# Nanobody variants against a Staphylococcaceae S24 family peptidase

Target, an S24 family peptidase or one domain of it: MTSLDEYRRKTTVKRVHAAAAGLIGEELFDDLLEEEIEFYEDEVPNGTDFCVLVNGDSMEPTIREGTYAFFKEVHEINDGGIALVTLDGAAFIKRVDKYYDHIELISINPKYDSITVSSYNQFKVIGKLVM

Starting nanobody (VHH): QVQLVESGGGSVQAGGSLRLSCAASGTGFIIIAMGWFRQAPGKEREGVAALTADGSRIYYADSVKGRFTVSLDNAKNTVYLQMNSLKPEDTALYYCAAITLAYLGRGEGVEKFYWGQGTQVTVSA

Computed backbone of the complex, before any changes:
């Protein structure tokens, strides 16, 4: 129980829907679905540009289902980084492992198989996780 | 997999009306938002109208406000575009689009964007 919550400062963070945020020329849905979500300031990592509601357990225990994950907007990610990405229109939060000729999208939850990304896929990095 | 199927396009004289429909078919998904885009020859695709599944947010392009109405039947996963007082400038290929959340039964929900194939609307003077 956070007995001192009444004294904590609050801020808002832009929430995006990941599938809308990565679309070239389709800003309509990004604008339509964008909303401001209120947080205590101490809950929001430095460098946060936006947040996404986590709708699955594939990144547990690091990222819990039903919570907000915070991101800095970037268009590329370092090897092993956790990113918000789109793959052929589908949006994921995954660890991005880079290889010479392909990328693997890794779920931290070991119950999920990796996803292989090749030159035939439409792949975009939208943001990097900030914690 | 989700498929978007448009219908209701056609030719009409200026001042007329058309009603477009787009049904999202498939299993294991829910609609987050649906809407309509259009592309006229030689122009970039532009957003026309869209709404969230719960109806709380609705968008119209300035060029269609007061003439077009977008609506969604959640029971049928079908978005409609009622186009009244049509002008030659409304001539375009109209595309349905949807954002869905799928794979809920596997413990991971995935948001995905879908386009329809488009339906032609032609408005003659």
């Amino acid at each position: 129980m956070t007995s001192l919550d009444e004294y904590r400062r609050k801020t808002t963070v832009k929430r995006v829907h990941a599938a809308a945020a990565g679309l070239i020329g389709e800003e309509l849905f990004d604008d339509l679905l964008e909303e401001e979500i209120e947080f205590y300031e101490d809950e929001v990592p430095n460098g946060t540009d936006f947040c996404v509601l986590v709708n699955g357990d594939s990144m547990e225990p690091t990222i819990r289902e039903g919570t907000y994950a915070f991101f800095k907007e970037v268009h590329e990610i370092n090897d092993g980084g956790i990113a918000l990405v789109t793959l052929d229109g589908a949006a994921f939060i995954k660890r991005v492992d880079k290889y010479y000729d392909h990328i693997e999208l890794i779920s931290i939850n070991p119950k999920y198989d990796s996803i292989t990304v090749s030159s035939y896929n439409q792949f975009k990095v939208i943001g990097k996780l900030v914690m | 997999q989700v498929q978007l199927v448009e219908s209701g396009g056609g030719s009409v004289q200026a001042g007329g009306s058309l009603r477009l429909s787009c049904a999202a078919s498939g299993t294991g998904f829910i609609i987050i938002a649906m809407g309509w885009f259009r592309q006229a020859p030689g122009k970039e695709r532009e957003g026309v109208a869209a709404l969230t599944a719960d109806g709380s947010r609705i968008y119209y392009a300035d060029s269609v406000k007061g003439r077009f109405t977008v609506s969604l039947d959640n029971a049928k996963n079908t978005v409609y575009l009622q186009m009244n007082s049509l002008k030659p400038e409304d001539t375009a290929l109209y595309y349905c689009a949807a954002i869905t959340l799928a794979y809920l039964g596997r413990g991971e929900g995935v948001e995905k964007f879908y386009w329809g194939q488009g339906t032609q609307v032609t408005v003659s003077a």

The target site combines a hydrophobic helical patch (Leu28, Phe29, Leu32, Leu33), a strand carrying Ala90, Ala91, Phe92 and Lys94, and polar loop residues such as His17 and Asn55. The binder covers the patch with its three CDRs and framework, while CDR3 also reaches the strand and loops. Numbering is sequential along each chain, rather than by an antibody scheme. All structures and binding effects here are computed, not measured.

## 1. Ala97Trp

Ala97Trp is predicted to bind about as well as the starting nanobody, which remains the working design. In CDR3, alanine touches target Phe29, and tryptophan also reaches Leu28 and Leu32. However, binder Ile32 and Ala33 lose contacts with the same patch, which may cancel the gain.

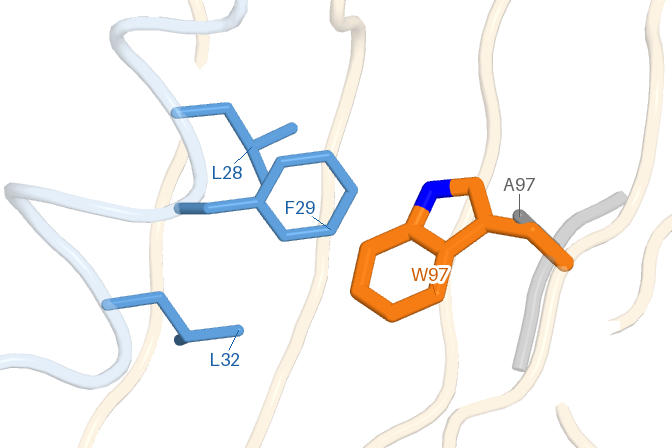
Ala97Trp beside target Leu28, Phe29 and Leu32, with the old side chain gray, the new one orange and target residues blue. Dashes in these pictures mark polar contacts in a single prediction; only those that persist from model to model count as bonds in the text.

## 2. Gly109Ile

Gly109Ile gives a better predicted binder and becomes the working design. This CDR3 position gives up a backbone hydrogen bond to target Asn55, and isoleucine only grazes Asn55 and Gly56. Binder Leu104 gains contact with target Phe92 while other CDR3 packing is lost, so the contacts do not clearly explain the improvement.

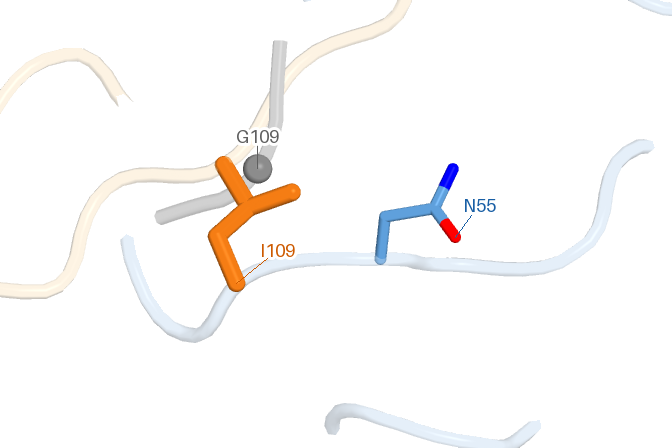
Gly109Ile beside target Asn55.

## 3. Ile58Met/Ile109Leu/Glu111Tyr

Ile58Met/Ile109Leu/Glu111Tyr is expected to make the binder far inferior to the working design. Binder positions 58 (CDR2) and 109 stay at the margin of the interface. In CDR3, Glu111 hydrogen-bonds to target His17 and the backbone of Ala18 and Ala19. Tyrosine merely rests against these residues and bonds to target Asn55 instead. Losing the carboxylate's network is a plausible cause, though it is not tested alone.

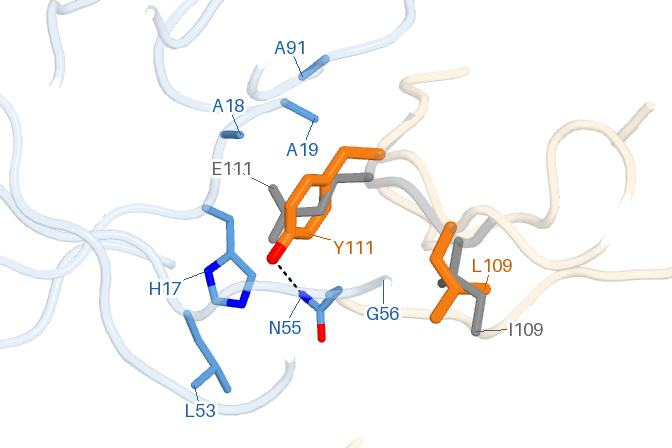
Glu111Tyr and Ile109Leu near target His17, Ala18, Ala19 and Asn55.

## 4. Ile58Val/Glu111Arg/Lys112Arg

The modelled Ile58Val/Glu111Arg/Lys112Arg variant looks like a much worse binder than the working design. Binder Arg111 finds new hydrogen bonds but loses those to target Ala18 and Ala19, and brings positive charge near target Arg15. Binder Arg112 trades packing on target Ala90 for a bond to the Asp88 backbone. Binder Val58 makes no lasting contact, and Phe113 loses its backbone bond to target Gly89. Repulsion and a disturbed CDR3 may both contribute.

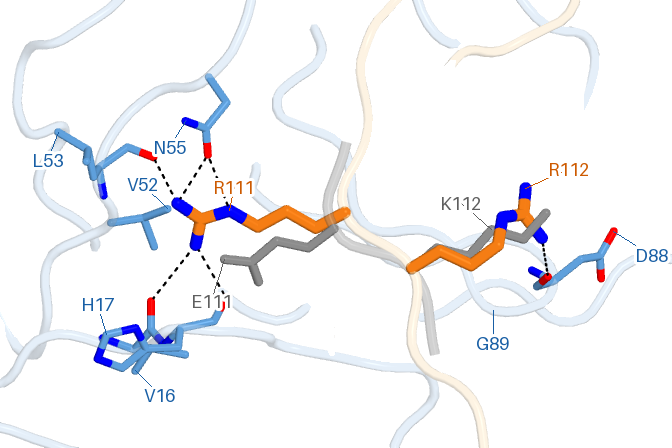
Glu111Arg and Lys112Arg near target His17, Leu53, Asn55 and Asp88.

## 5. Glu108Ser

Glu108Ser greatly weakens predicted binding. The CDR3 glutamate forms a salt bridge with target Lys94 and lies against Tyr112, whereas the short, neutral serine only brushes target Ser58 and Tyr112. With no contact changes elsewhere, the lost charge pair and packing are the likely cause.

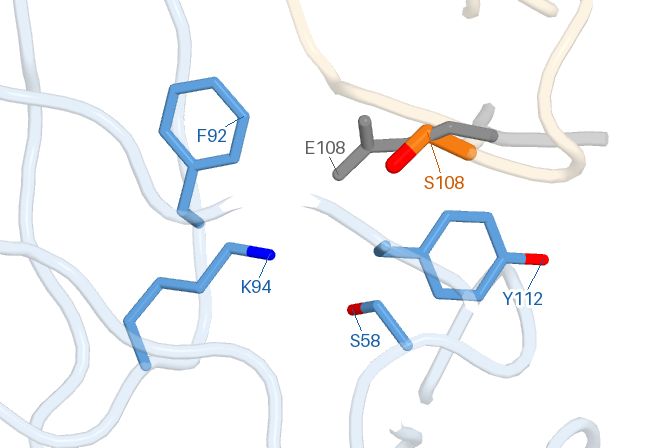
Glu108Ser among target Ser58, Phe92, Lys94 and Tyr112.

## 6. Gly35Ser/Ile99Val/Glu111Asp

Compared with the working design, Gly35Ser/Ile99Val/Glu111Asp is predicted to bind far worse. Ser35 in CDR1 adds contact with target Phe29, and Val99 in CDR3 keeps Phe29 but exchanges target Ala20 for Leu33. Binder Asp111 retains the charge yet loses the hydrogen bonds to target His17 and Ala19. Glutamate's length may therefore matter, although the mutations' effects cannot be separated.

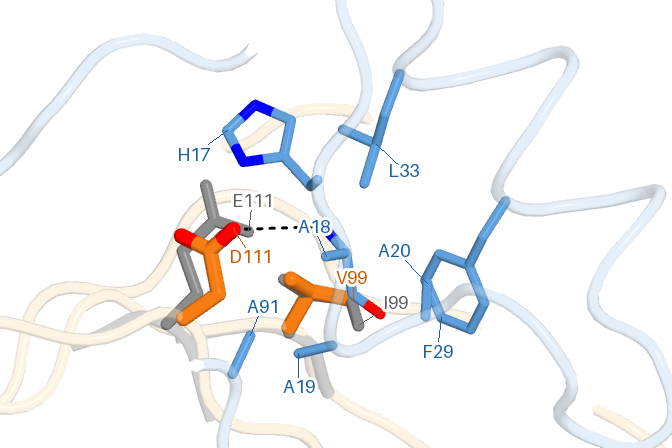
Glu111Asp and Ile99Val near target His17, Ala19, Ala20, Phe29 and Leu33.

## 7. Ile32Trp/Leu51Ala/Ala98Pro

Computation marks Ile32Trp/Leu51Ala/Ala98Pro as a far worse binder. It yields no reliable bound structure, so the new contacts are unknown. Ile32 in CDR1 normally sits against target His17 and Leu33, where tryptophan may not fit. Binder Leu51 and Ala98 hardly engage the target, but shrinking the first or putting proline at the second could disturb the nanobody's fold.

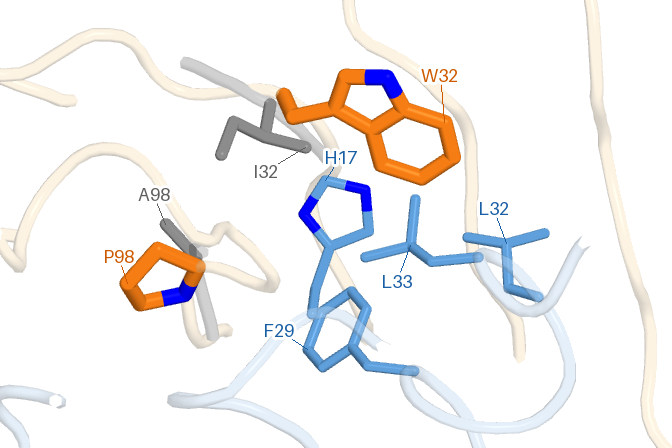
Ile32Trp and Ala98Pro laid onto the working design's pose, near target His17, Phe29, Leu32 and Leu33.

## 8. Ile99Asp

In predicted binding, Ile99Asp is inferior to the working design. Isoleucine contacts target Ala20 and Phe29, while aspartate lies against Phe29 and Leu33, nonpolar surroundings that probably suit a charge poorly. Binder Glu111 also loses its hydrogen bond to target His17, and new packing on target Ala19 and Ala20 apparently fails to compensate.

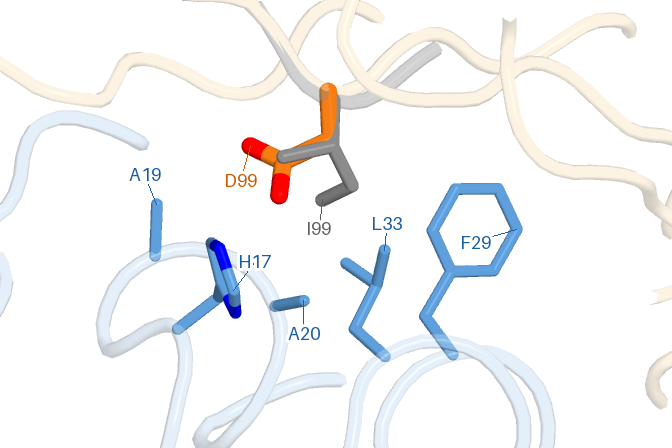
Ile99Asp among target His17, Ala20, Phe29 and Leu33.

## 9. Ile32Leu/Ala97Ser/Glu108Arg

As modelled, Ile32Leu/Ala97Ser/Glu108Arg looks like a much poorer binder than the working design. Binder Arg108 replaces the salt bridge to target Lys94 with a like charge, consistent with the need for an acid suggested by Glu108Ser. The other mutations may add to the loss: binder Leu32 lets go of target Leu33 and scarcely reaches His17, and binder Ser97 sets a polar group against target Phe29.

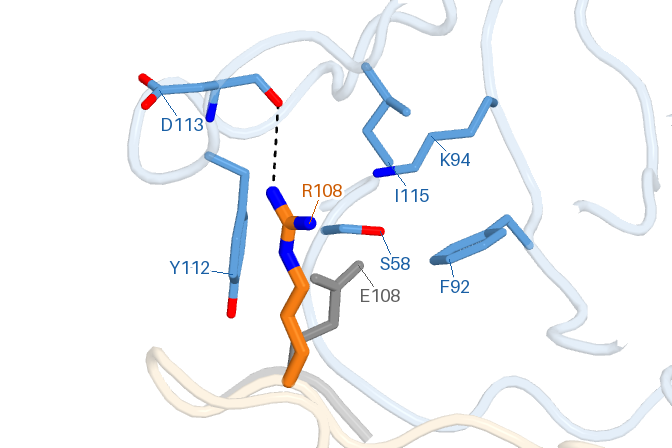
Glu108Arg near target Ser58, Phe92, Lys94 and Tyr112.

## 10. Phe113Pro

Phe113Pro has little effect on predicted binding and is not kept. The CDR3 phenylalanine contacts target Leu23 and Phe29 and makes a backbone hydrogen bond with Gly89. Proline, which lacks both the aromatic ring and a backbone NH, simply rests on Gly89. Binder Ile109 gains contact with target Asn55, but this hardly explains why the losses are tolerated.

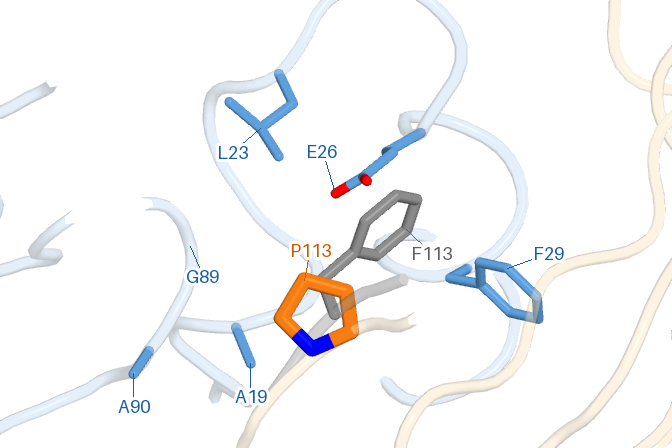
Phe113Pro near target Leu23, Phe29 and Gly89.

## 11. Ala50Val/Leu101Thr/Ile109Tyr

Relative to the working design, Ala50Val/Leu101Thr/Ile109Tyr is computed to bind far worse. Val50 in CDR2 keeps target Leu28 and Phe29 and adds Leu32. In CDR3, Thr101 loses leucine's contact with target Asn55, which binder Tyr109 only skims. That loss or crowding at the helical patch could be responsible, but no single mutation can be blamed.

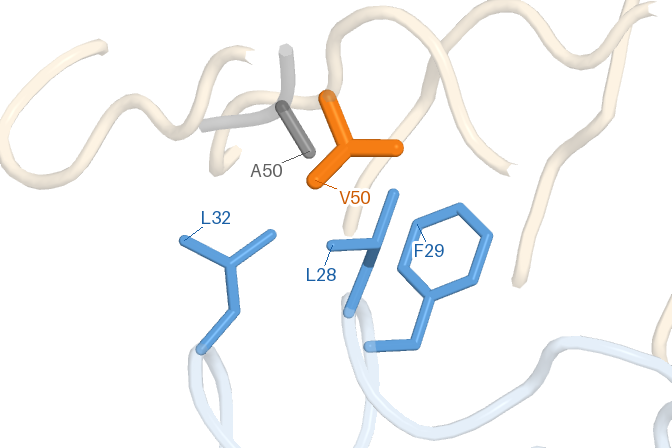
Ala50Val beside target Leu28, Phe29 and Leu32.

## 12. Val110Ile

The prediction for Val110Ile is a worse binder. The CDR3 valine touches target Phe92, and the larger isoleucine adds Ala90, while binder Arg106, Glu108 and Phe113 also gain packing. The contacts do not explain the decline, a reminder that more contact need not mean a better design.

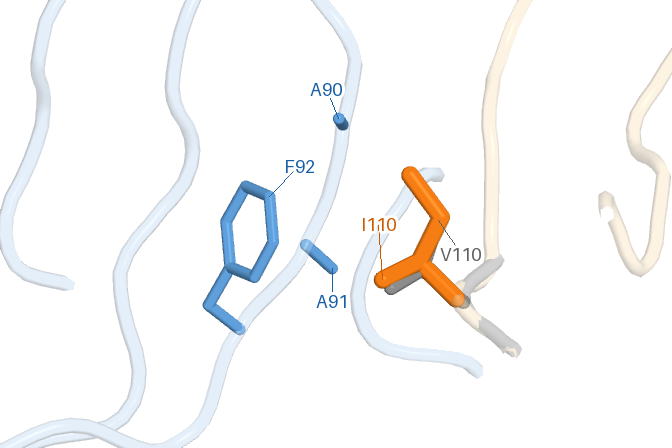
Val110Ile beside target Ala90, Ala91 and Phe92.

## 13. Ile32Val/Ala97Met/Ile99Arg

Ile32Val/Ala97Met/Ile99Arg is expected to leave the binder far inferior to the working design. No dependable model of the complex emerges. The original residues all touch target Phe29 or Leu33, so a bulky, charged arginine may be mismatched here, as aspartate seems to be. The size changes at binder positions 32 and 97 could also contribute.

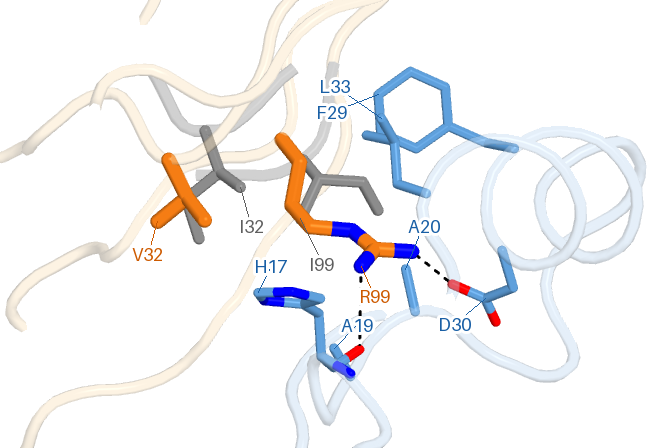
Ile99Arg and Ile32Val near target His17, Ala20, Phe29 and Leu33.

## 14. Lys112Val

In the predictions, Lys112Val looks like neither a better nor a worse binder, and the working design keeps lysine. Both CDR3 side chains rest on target Ala90, suggesting that the positive charge contributes little.

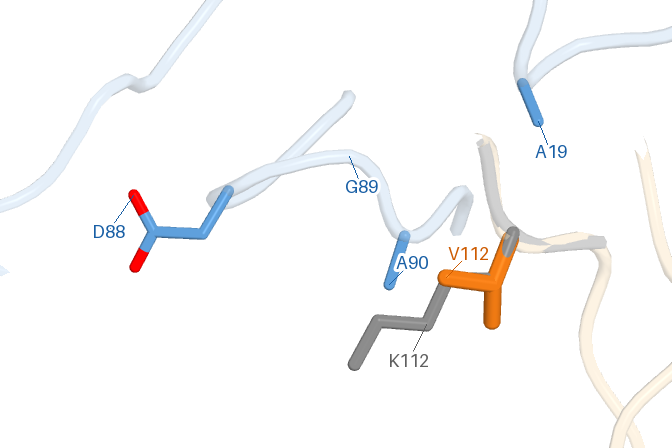
Lys112Val near target Asp88, Gly89 and Ala90.

## 15. Ala53Ser/Arg106Ser/Ile109Lys

Ala53Ser/Arg106Ser/Ile109Lys improves predicted binding and becomes the working design. Where isoleucine makes only glancing contact, binder Lys109 lies along target Asn55, hydrogen-bonds to its backbone and forms a salt bridge with target Glu65. Ser106 in CDR3 gives up arginine's salt bridge to target Asp113, and position 53 in CDR2 remains off the interface. Lysine is the likeliest source of the gain, though no variant isolates it.

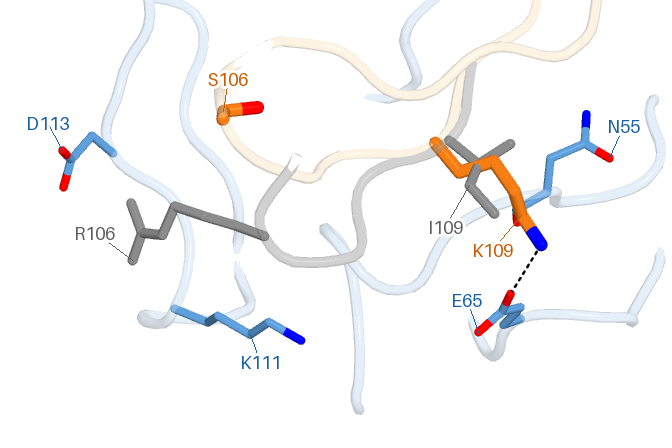
Ile109Lys and Arg106Ser near target Asn55, Glu65 and Asp113.

## 16. Ala33Leu

Against the new working design, Ala33Leu is predicted to bind worse. The CDR1 alanine fits against target Phe29 and Leu33, but leucine holds no stable contact, and binder Ile32 and Thr52 lose their packing too. The larger side chain probably does not fit and displaces its neighbors.

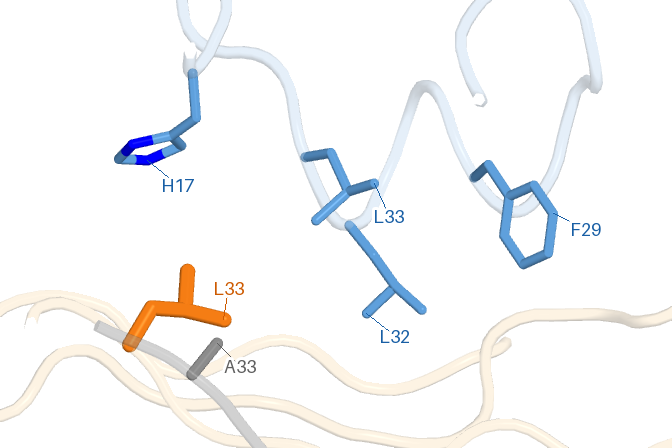
Binder mutation Ala33Leu near target His17, Phe29, Leu32 and Leu33.

## The best design and what the target favors

The best design is variant 15: QVQLVESGGGSVQAGGSLRLSCAASGTGFIIIAMGWFRQAPGKEREGVAALTSDGSRIYYADSVKGRFTVSLDNAKNTVYLQMNSLKPEDTALYYCAAITLAYLGSGEKVEKFYWGQGTQVTVSA

It carries Ala53Ser/Arg106Ser/Gly109Lys relative to the start and is predicted to bind far better than that design, with a confidently modelled interface.

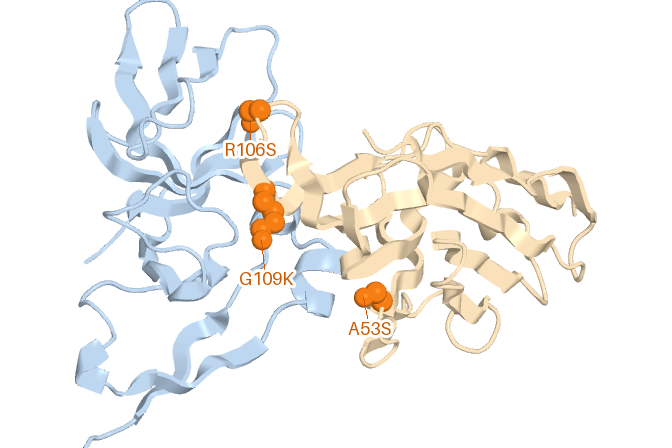
The final complex, with the target pale blue, the binder pale orange and the side chains that differ from the start as orange spheres.

At the target's helical patch, the predictions favor a close nonpolar fit from binder Ile32, Ala33, Phe37, Ala50, Ala97 and Ile99, bordered by hydrogen bonds from binder Arg57 to the target backbone. Position 33 does better small and position 99 uncharged, whereas 97 tolerates bulk without benefit.

Along the strand and loops, they favor matched polar groups in CDR3: Glu108 for target Lys94, Lys109 for target Asn55 and Glu65, and Glu111 for target His17 and the adjoining backbone. Support for Lys109 and Glu111 comes only from combined mutations. Valine is preferred to isoleucine at binder position 110, while 112 accepts valine and 113 proline.

The predictions disfavor removing or reversing the charge at binder position 108, replacing or shortening Glu111, and setting a charge against target Phe29.